Shaping a nanobody for a helical patch on tyrosine decarboxylase

This site on tyrosine decarboxylase from flowering plants (Mesangiospermae) poses a problem of mixed chemistry. Its helices present alanine, methionine and tryptophan among charged and polar side chains, beside a loop carrying both acidic and basic groups. A binder has to cover the nonpolar surface while leaving those polar neighbors either a partner or access to water.

Target sequence: MWLVLRCYGIQGLRDHIRSHVRMAEAFEKMVKADERFKVVTDRKFALVCFRLRSQDKFGGADKQAANRLNRRLLEEVNAATSGPYMSSATVGGMFILRCAIGSTLTEEHHVSDAWKVVQDQATIILRNN

Starting nanobody (VHH): QVQLVESGGGSAQPGGSLRLSCAVSGSDFYILRAGWFRQAPGKQRELVARIGSSGIRTNYADSVKGRFTISRDNGWNTVYLQSNSLKPEDSAVYYCNVKLLDLSDFEDYEYWGQGTQVTVSS

The two are predicted to dock like this:
């Protein structure tokens, strides 16, 4: 353990973590820029939690329909050949998507490609419902 | 290095149409939002239309609602303004404006095109 850290260097590990945090900031900016989505909690380190917004026009009461859309989005994105593999959580009865940079996304240039797959699947799902 | 290239301007008759294009090229980027502004002689630059990153959410100046349509090409980073039912008061220099995320440093930047002239004769 000690000798491995000496070989890689503490600065090398710090630079790796900083890169993932910058990638997560970029991903969060992309999510925020698409009005169909909502960032659910403040970004913490390299984790972005988000979802498709519910349909609010008629009182916004159908939490189950919103959860079904977000579950389907997760399934379609995770099944896509080039898409990110994301996880989920339920917070206050809301189904949310979790993208962890470093375990889900490992390359800086892949952040926008991964987000584009999410956007494309959302467009398909919303058109077909 | 990012560049905006506007095209599609020119002269039109009243009631005619022009399609303006704004091609974004350069380093790796992600467009966060885009828009068209215009400036007539003696007037301040004004917003004409804006489009979000999804390509679905749009906003228009009251003076062009129903006549102008902003859109974008999802795969090609090009923003369009379809300008129909043109009037002499639409004559102006039209500017493309883009806010983007540069994927090399993950910072936001805002760019303006050089402008393209639209002239609607009476």
């Amino acid at each position: 353990m000690w000798l491995v850290l000496r070989c890689y260097g503490i600065q090398g590990l710090r630079d790796h973590i900083r890169s993932h945090v910058r990638m997560a900031e970029a991903f969060e900016k992309m999510v925020k820029a698409d009005e169909r989505f909502k960032v659910v909690t403040d970004r913490k380190f390299a984790l972005v939690c988000f979802r498709l917004r519910s349909q609010d026009k008629f009182g916004g009461a159908d939490k189950q329909a919103a959860n079904r859309l977000n579950r389907r989005l997760l399934e379609e994105v995770n099944a896509a050949t080039s898409g990110p593999y994301m996880s989920s959580a339920t917070v206050g009865g809301m189904f949310i998507l979790r993208c962890a940079i470093g375990s889900t996304l490992t390359e800086e240039h892949h952040v926008s490609d991964a987000w584009k797959v999410v956007q494309d699947q959302a467009t398909i799902i919303l058109r077909n419902n | 290095q990012v560049q905006l290239v506007e095209s599609g301007g020119g002269s039109a008759q009243p009631g005619g149409s022009l399609r303006l294009s704004c091609a974004v090229s350069g380093s790796d980027f992600y467009i966060l939002r885009a828009g068209w502004f215009r400036q007539a002689p003696g007037k301040q630059r004004e917003l004409v239309a804006r489009i979000g990153s999804s390509g679905i959410r749009t906003n228009y100046a009251d003076s062009v609602k129903g006549r102008f349509t902003i859109s974008r090409d999802n795969g090609w980073n090009t923003v369009y303004l379809q300008s129909n039912s043109l009037k002499p008061e639409d004559s102006a220099v039209y500017y493309c404006n883009v806010k983007l995320l540069d994927l090399s440093d993950f910072e936001d930047y805002e760019y303006w095109g050089q402008g393209t002239q639209v002239t609607v004769s009476s």

Every structure here, like every gain, loss or lack of change in binding, is a computational estimate rather than a measurement. Residues are numbered sequentially along each chain, not by an antibody scheme. Mutations are always in the binder, and each trial is built on and compared with the current lead, initially the starting nanobody.

Trial 1. What do Y30W + L103V do?

Result: The pair comes out far behind in the prediction. In the current lead, Tyr30 of CDR1 lies against the target's Met30, Ser112 and Trp115 and hydrogen-bonds to Trp115 and Gln119. The binder's Leu103, in CDR3, only grazes the surface. The variant cannot be placed reliably. Tryptophan may be too bulky here, though its effect cannot be separated from valine's.

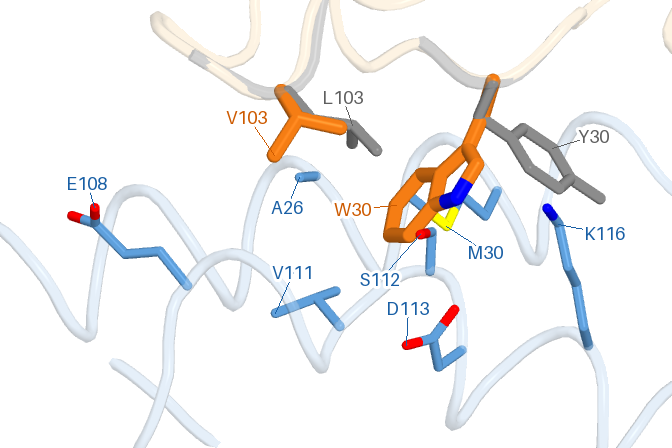
Y30W + L103V laid onto the earlier pose, with old side chains gray, new ones orange and target residues, including Met30, Ser112 and Lys116, blue. These views use one predicted model apiece and draw its polar contacts as dashes; some don't hold up in repeat predictions, and the text doesn't count them.

Trial 2. How does the design fare with S53V + S54Q + L103S?

Result: Predicted affinity is lower. The binder's Ser53, in CDR2, hydrogen-bonds to the backbone of target Ala33 and Asp34, something a valine side chain cannot do. The other replaced residues make only marginal contact, so the missing hydroxyl is a plausible cause, but there is no dependable model of the variant to confirm it.

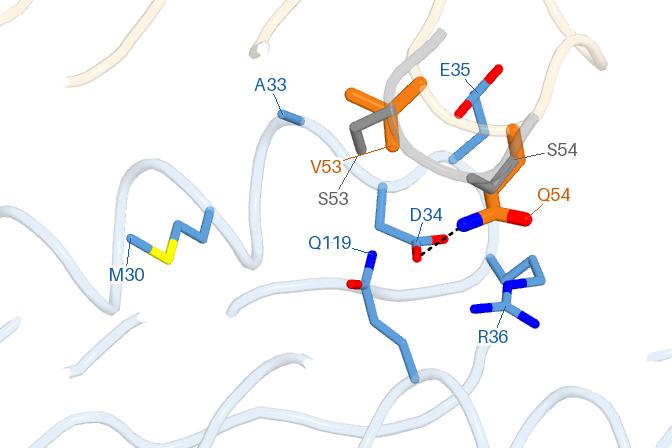
S53V + S54Q beside target Ala33, Asp34, Glu35 and Arg36.

Trial 3. What happens with F106P + E107D in CDR3?

Result: The calculation strongly disfavors them. The binder's Phe106 covers target Arg22, Met23, Ala26 and Glu108, and its backbone hydrogen-bonds to target Lys29, which binder Glu107 merely brushes. No trustworthy binding arrangement emerges. Proline restricts the backbone and lacks an amide hydrogen, so it may distort this loop.

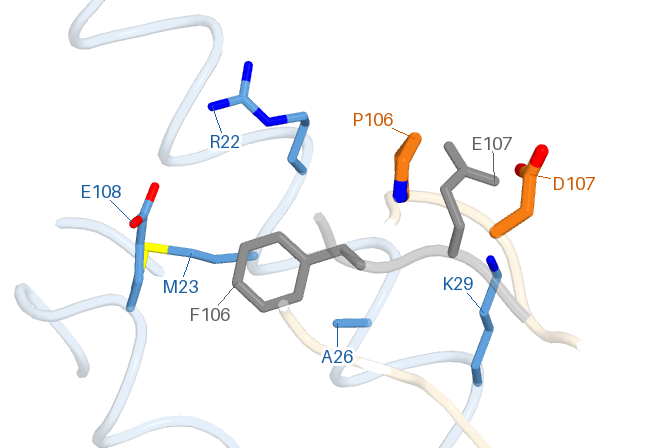
F106P + E107D overlaid on the earlier pose, near target Arg22, Ala26 and Lys29.

Trial 4. What is the effect of L32S + S53K + L101Y?

Result: They are predicted to impair binding severely. The binder's Leu32 and Ser53 both rest on target Ala33, while its Leu101, in CDR3, covers target Ala26 and Met30. The variant's position is uncertain, but a small nonpolar patch is probably ill served by losing a leucine and receiving a charge and a large ring.

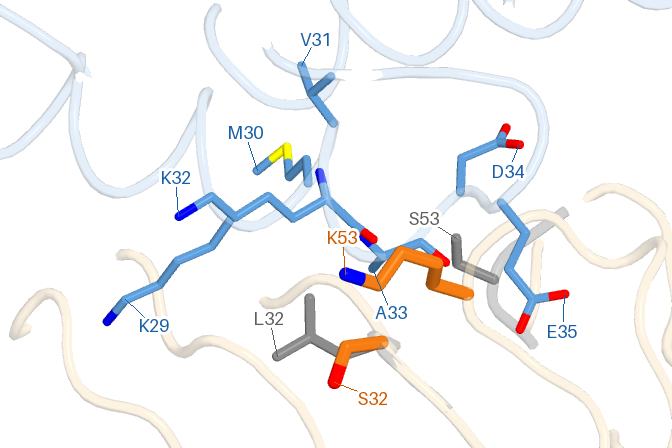
L32S + S53K superimposed on the earlier pose, around target Met30, Ala33 and Asp34.

Trial 5. How do L32F + R57H + L101I compare?

Result: Predicted affinity is much lower. Both leucine positions stay hydrophobic, yet no convincing complex forms in the model. Shape may therefore matter over target Ala26, Met30 and Ala33, although replacing the binder's Arg57, which leans on target Glu35, could also be responsible.

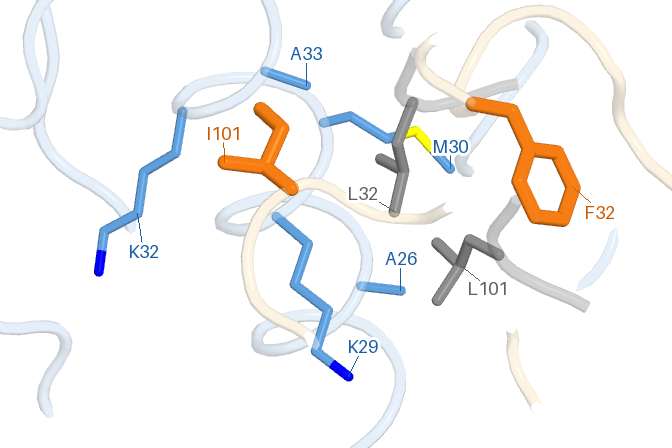
L32F + L101I placed on the earlier pose, facing target Ala26, Met30 and Ala33.

Trial 6. What follows from D28S + Y30F in CDR1?

Result: This pair comes out ahead in the prediction and becomes the current lead. The binder's Phe30 stays against target Met30 and Trp115 and meets Lys116, giving up tyrosine's hydrogen bonds. That suggests the ring matters more than the hydroxyl. Binder position 28 has no consistent contact before or after, but its share of the gain is unknown.

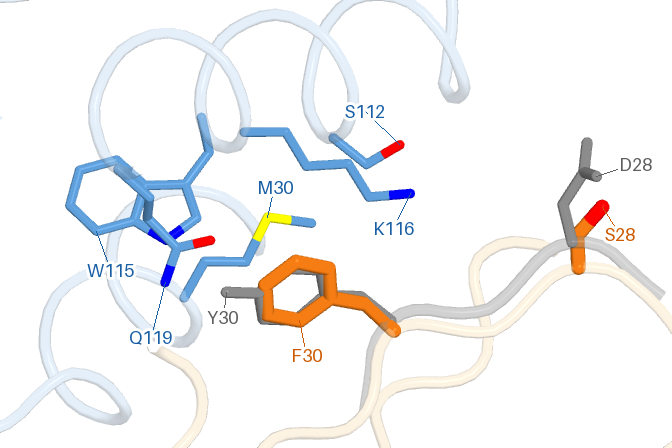
D28S + Y30F with target Met30, Trp115, Lys116 and Gln119.

Trial 7. What do S53Q + I56H + L101S bring?

Result: The variant is heavily disfavored by the calculation. In the current lead, Ser53 hydrogen-bonds to target Gln119 and the Ala33 backbone, Ile56 touches target Thr123, and Leu101 covers target Ala26 and Met30. The new contacts cannot be read reliably, but making both hydrophobic side chains more polar probably sacrifices useful packing.

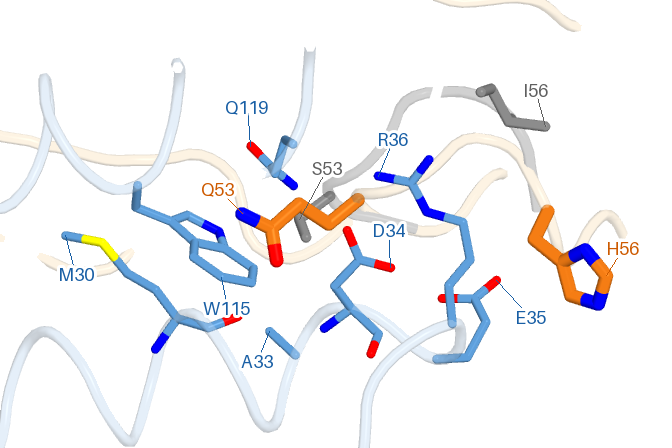
S53Q + I56H near target Ala33, Asp34, Arg36 and Gln119.

Trial 8. How does binding respond to S54N + R57H + L101F?

Result: The mutations are predicted to impair it. The binder's Asn54 gains hydrogen bonds to target Asp34 and Glu35, and its His57 settles against that glutamate. However, binder Phe101 meets target Lys29 in place of Met30. The binder's Leu32 and Ser53 also lose their packing against target Ala33, as does its Phe106 against target Ala26. The new polar contacts apparently fail to repay the lost nonpolar ones.

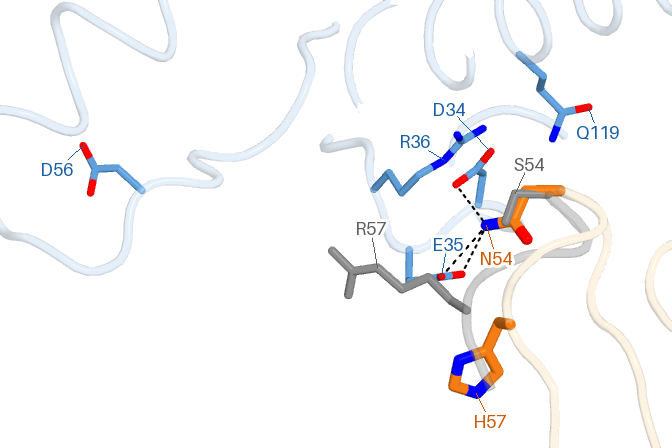
S54N + R57H alongside target Asp34, Glu35 and Arg36.

Trial 9. Where do L32T + S53A + L103K leave the design?

Result: It falls far behind in the prediction. The changes shorten the binder's Leu32 over target Ala33, remove the hydroxyl of its Ser53, and put a charge where its Leu103 now lies against target Ser112. Any of these could contribute, and the modelled complex is too uncertain to distinguish them.

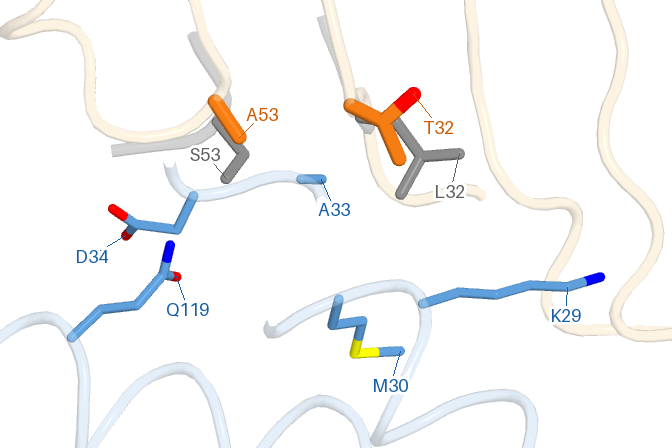
L32T + S53A by target Met30, Ala33 and Gln119.

Trial 10. What about S53P + D108A?

Result: Predicted affinity drops sharply, with no reliable placement on the target. Proline cannot supply the side-chain hydrogen bonds of the binder's Ser53, and alanine cannot keep the salt bridge from binder Asp108 to target Lys29. CDR2 and CDR3 may thus be loosened together.

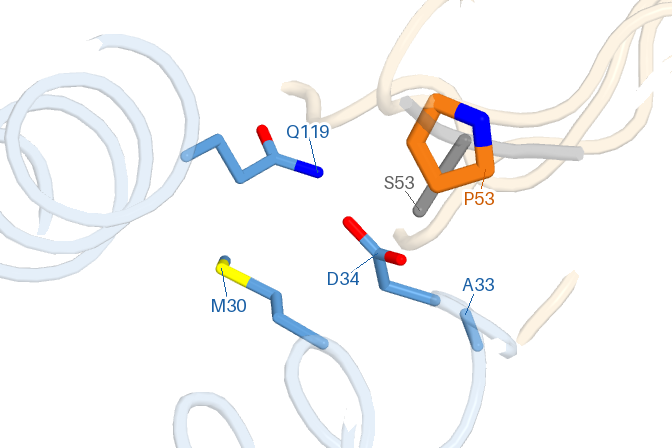
S53P next to target Ala33, Asp34 and Gln119.

Trial 11. What comes of S54Q + R57K in CDR2?

Result: The calculation disfavors this pair by a wide margin. Where the old residues only skimmed the target loop, binder Gln54 meets target Asp34 and binder Lys57 makes a backbone hydrogen bond with target Glu35. Meanwhile, the binder's Ile56 shifts from target Thr123 to Arg36, and its Ser53 loses both the bond to target Gln119 and its packing against Ala33. Closer engagement with the loop seems to draw CDR2 off the helices.

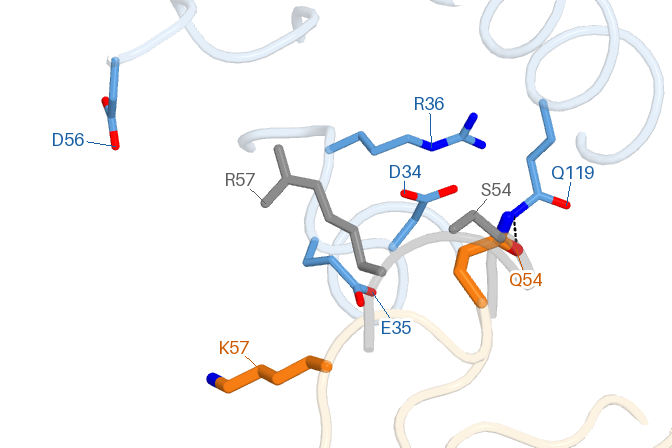
S54Q + R57K with target Asp34, Glu35, Arg36 and Gln119.

Trial 12. How do S53D + F106A fare?

Result: They are predicted to impair binding greatly, and the variant's orientation is unresolved. Aspartate at binder position 53 would bring a negative charge near target Asp34. Alanine at position 106 would leave much of the surface around target Arg22 and Ala26 uncovered. Either could explain the loss.

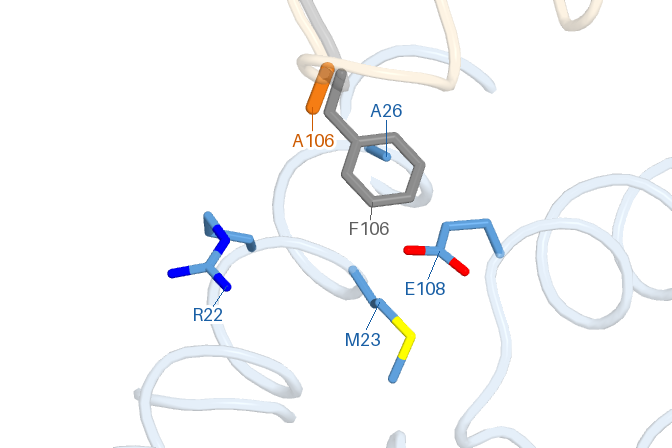
F106A mapped onto the earlier pose, opposite target Arg22, Met23, Ala26 and Glu108.

Trial 13. What happens with S54M + L103Y?

Result: The variant comes out a long way behind in the prediction. Both side chains grow, one beside target Asp34, Arg36 and Gln119, the other against target Ser112. Crowding is possible, but without a credible bound structure it remains a guess.

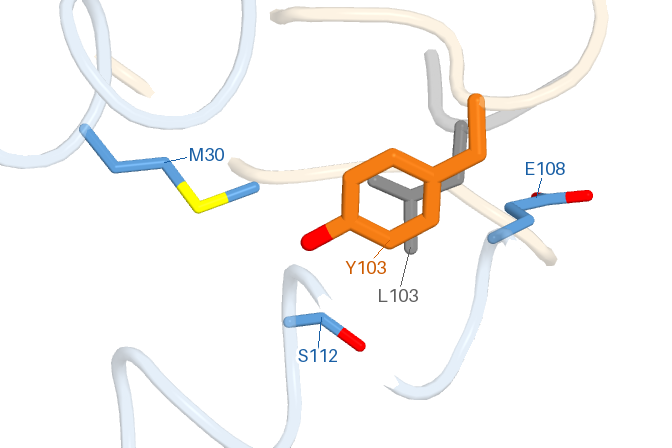
L103Y near target Met30, Glu108 and Ser112.

Trial 14. What is the effect of R57D + S104R + D108E?

Result: Predicted affinity is higher, and all three pass into the current lead. The contacts do not explain why. The binder's Asp57 sits near the like charges of target Asp34 and Glu35, and its Arg104 finds no steady partner. Binder Glu108 rests against target Lys29 without the former salt bridge, and binder Ile56 leaves target Thr123.

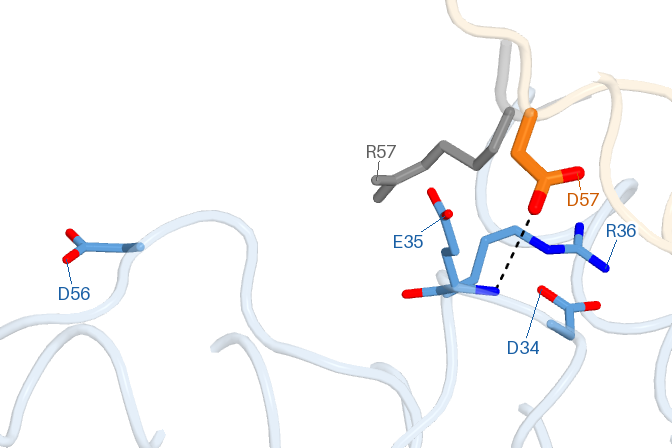
R57D beside target Asp34, Glu35 and Arg36.

Trial 15. What do F30V + S54R do?

Result: They are strongly disfavored by the calculation, which finds no well-defined complex. The current lead's Phe30 spans target Met30, Ser112 and Trp115, a surface valine is probably too small to cover. Arginine at binder position 54 might also crowd or repel target Arg36.

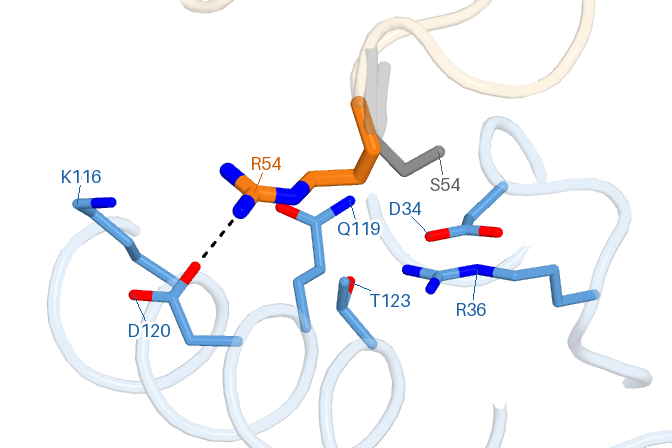
S54R among target Asp34, Arg36, Gln119 and Asp120.

Trial 16. How do S53N + L103H compare?

Result: They come out behind in the prediction. The binder's Asn53 still reaches target Ala33 and Gln119 but lacks serine's bond to the Ala33 backbone. New hydrogen bonds join binder His103 to target Ser112 and binder Ser54 to target Glu35, while binder Phe106 loses its backbone bond to target Lys29. The bonds lost may be worth more than those gained.

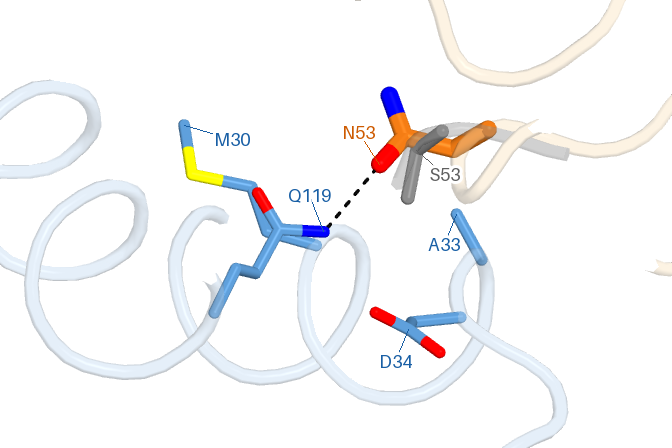
S53N facing target Met30, Ala33, Asp34 and Gln119.

Trial 17. What follows from R33K + F106V?

Result: The pair is predicted to improve binding and is kept. The binder's Val106 retains target Arg22, Ala26 and the backbone bond to Lys29, while trading contact with target Met23 and Glu108 for Glu25 and Lys29. Binder Leu101 now also reaches that lysine, and binder Leu103 moves from target Ser112 to Glu108, although binder Ser53 no longer rests on target Ala33. A smaller hydrophobe may let CDR3 settle better. Binder position 33 has no regular contact in either form, but could contribute indirectly.

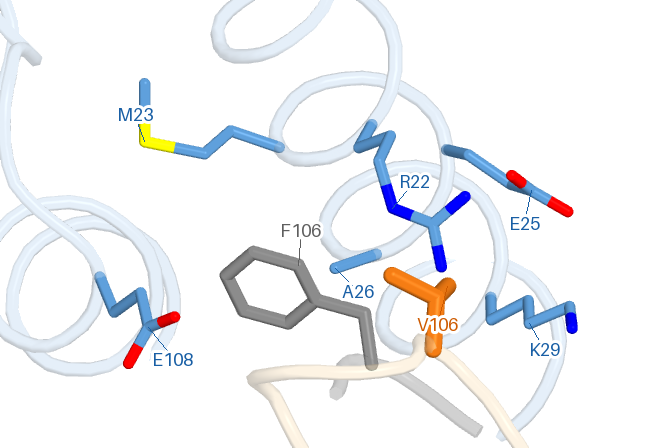
F106V against target Arg22, Glu25, Ala26 and Lys29.

The best design overall is that of trial 17, carrying D28S + Y30F + R33K + R57D + S104R + F106V + D108E. Its predicted affinity is far higher than the starting nanobody's, and its interface is modelled with moderate confidence.

Final sequence: QVQLVESGGGSAQPGGSLRLSCAVSGSSFFILKAGWFRQAPGKQRELVARIGSSGIDTNYADSVKGRFTISRDNGWNTVYLQSNSLKPEDSAVYYCNVKLLDLRDVEEYEYWGQGTQVTVSS

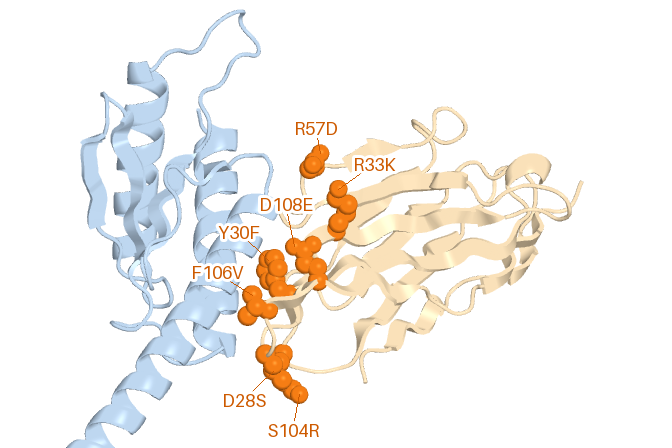
The whole final complex, with the target pale blue, the binder pale orange and side chains that differ from the start as orange spheres.

What does this target want from a binder? The predictions favor well-fitted hydrophobic side chains over its helices: Phe30 against target Met30, Trp115 and Lys116; Leu32 on target Ala33; Leu101 across target Ala26, Lys29 and Met30; and Leu103 beside target Glu108. At binder position 106 they favor a compact hydrophobe such as valine, with the backbone bond to target Lys29 intact. Around this core, the best model has the binder's small Ser28 and Ser53 hydrogen-bonding to target Glu108 and Gln119 respectively, and its Ile56 touching target Thr123.

In the binder, the predictions argue against tryptophan or valine at position 30, proline or alanine at 106, larger residues at 54, and replacing Ser53 or the interface leucines. They also disfavor designs that gain hydrogen bonds to the target's charged loop while surrendering contacts with its helices. Because every trial combines mutations, these preferences for individual positions remain inferences.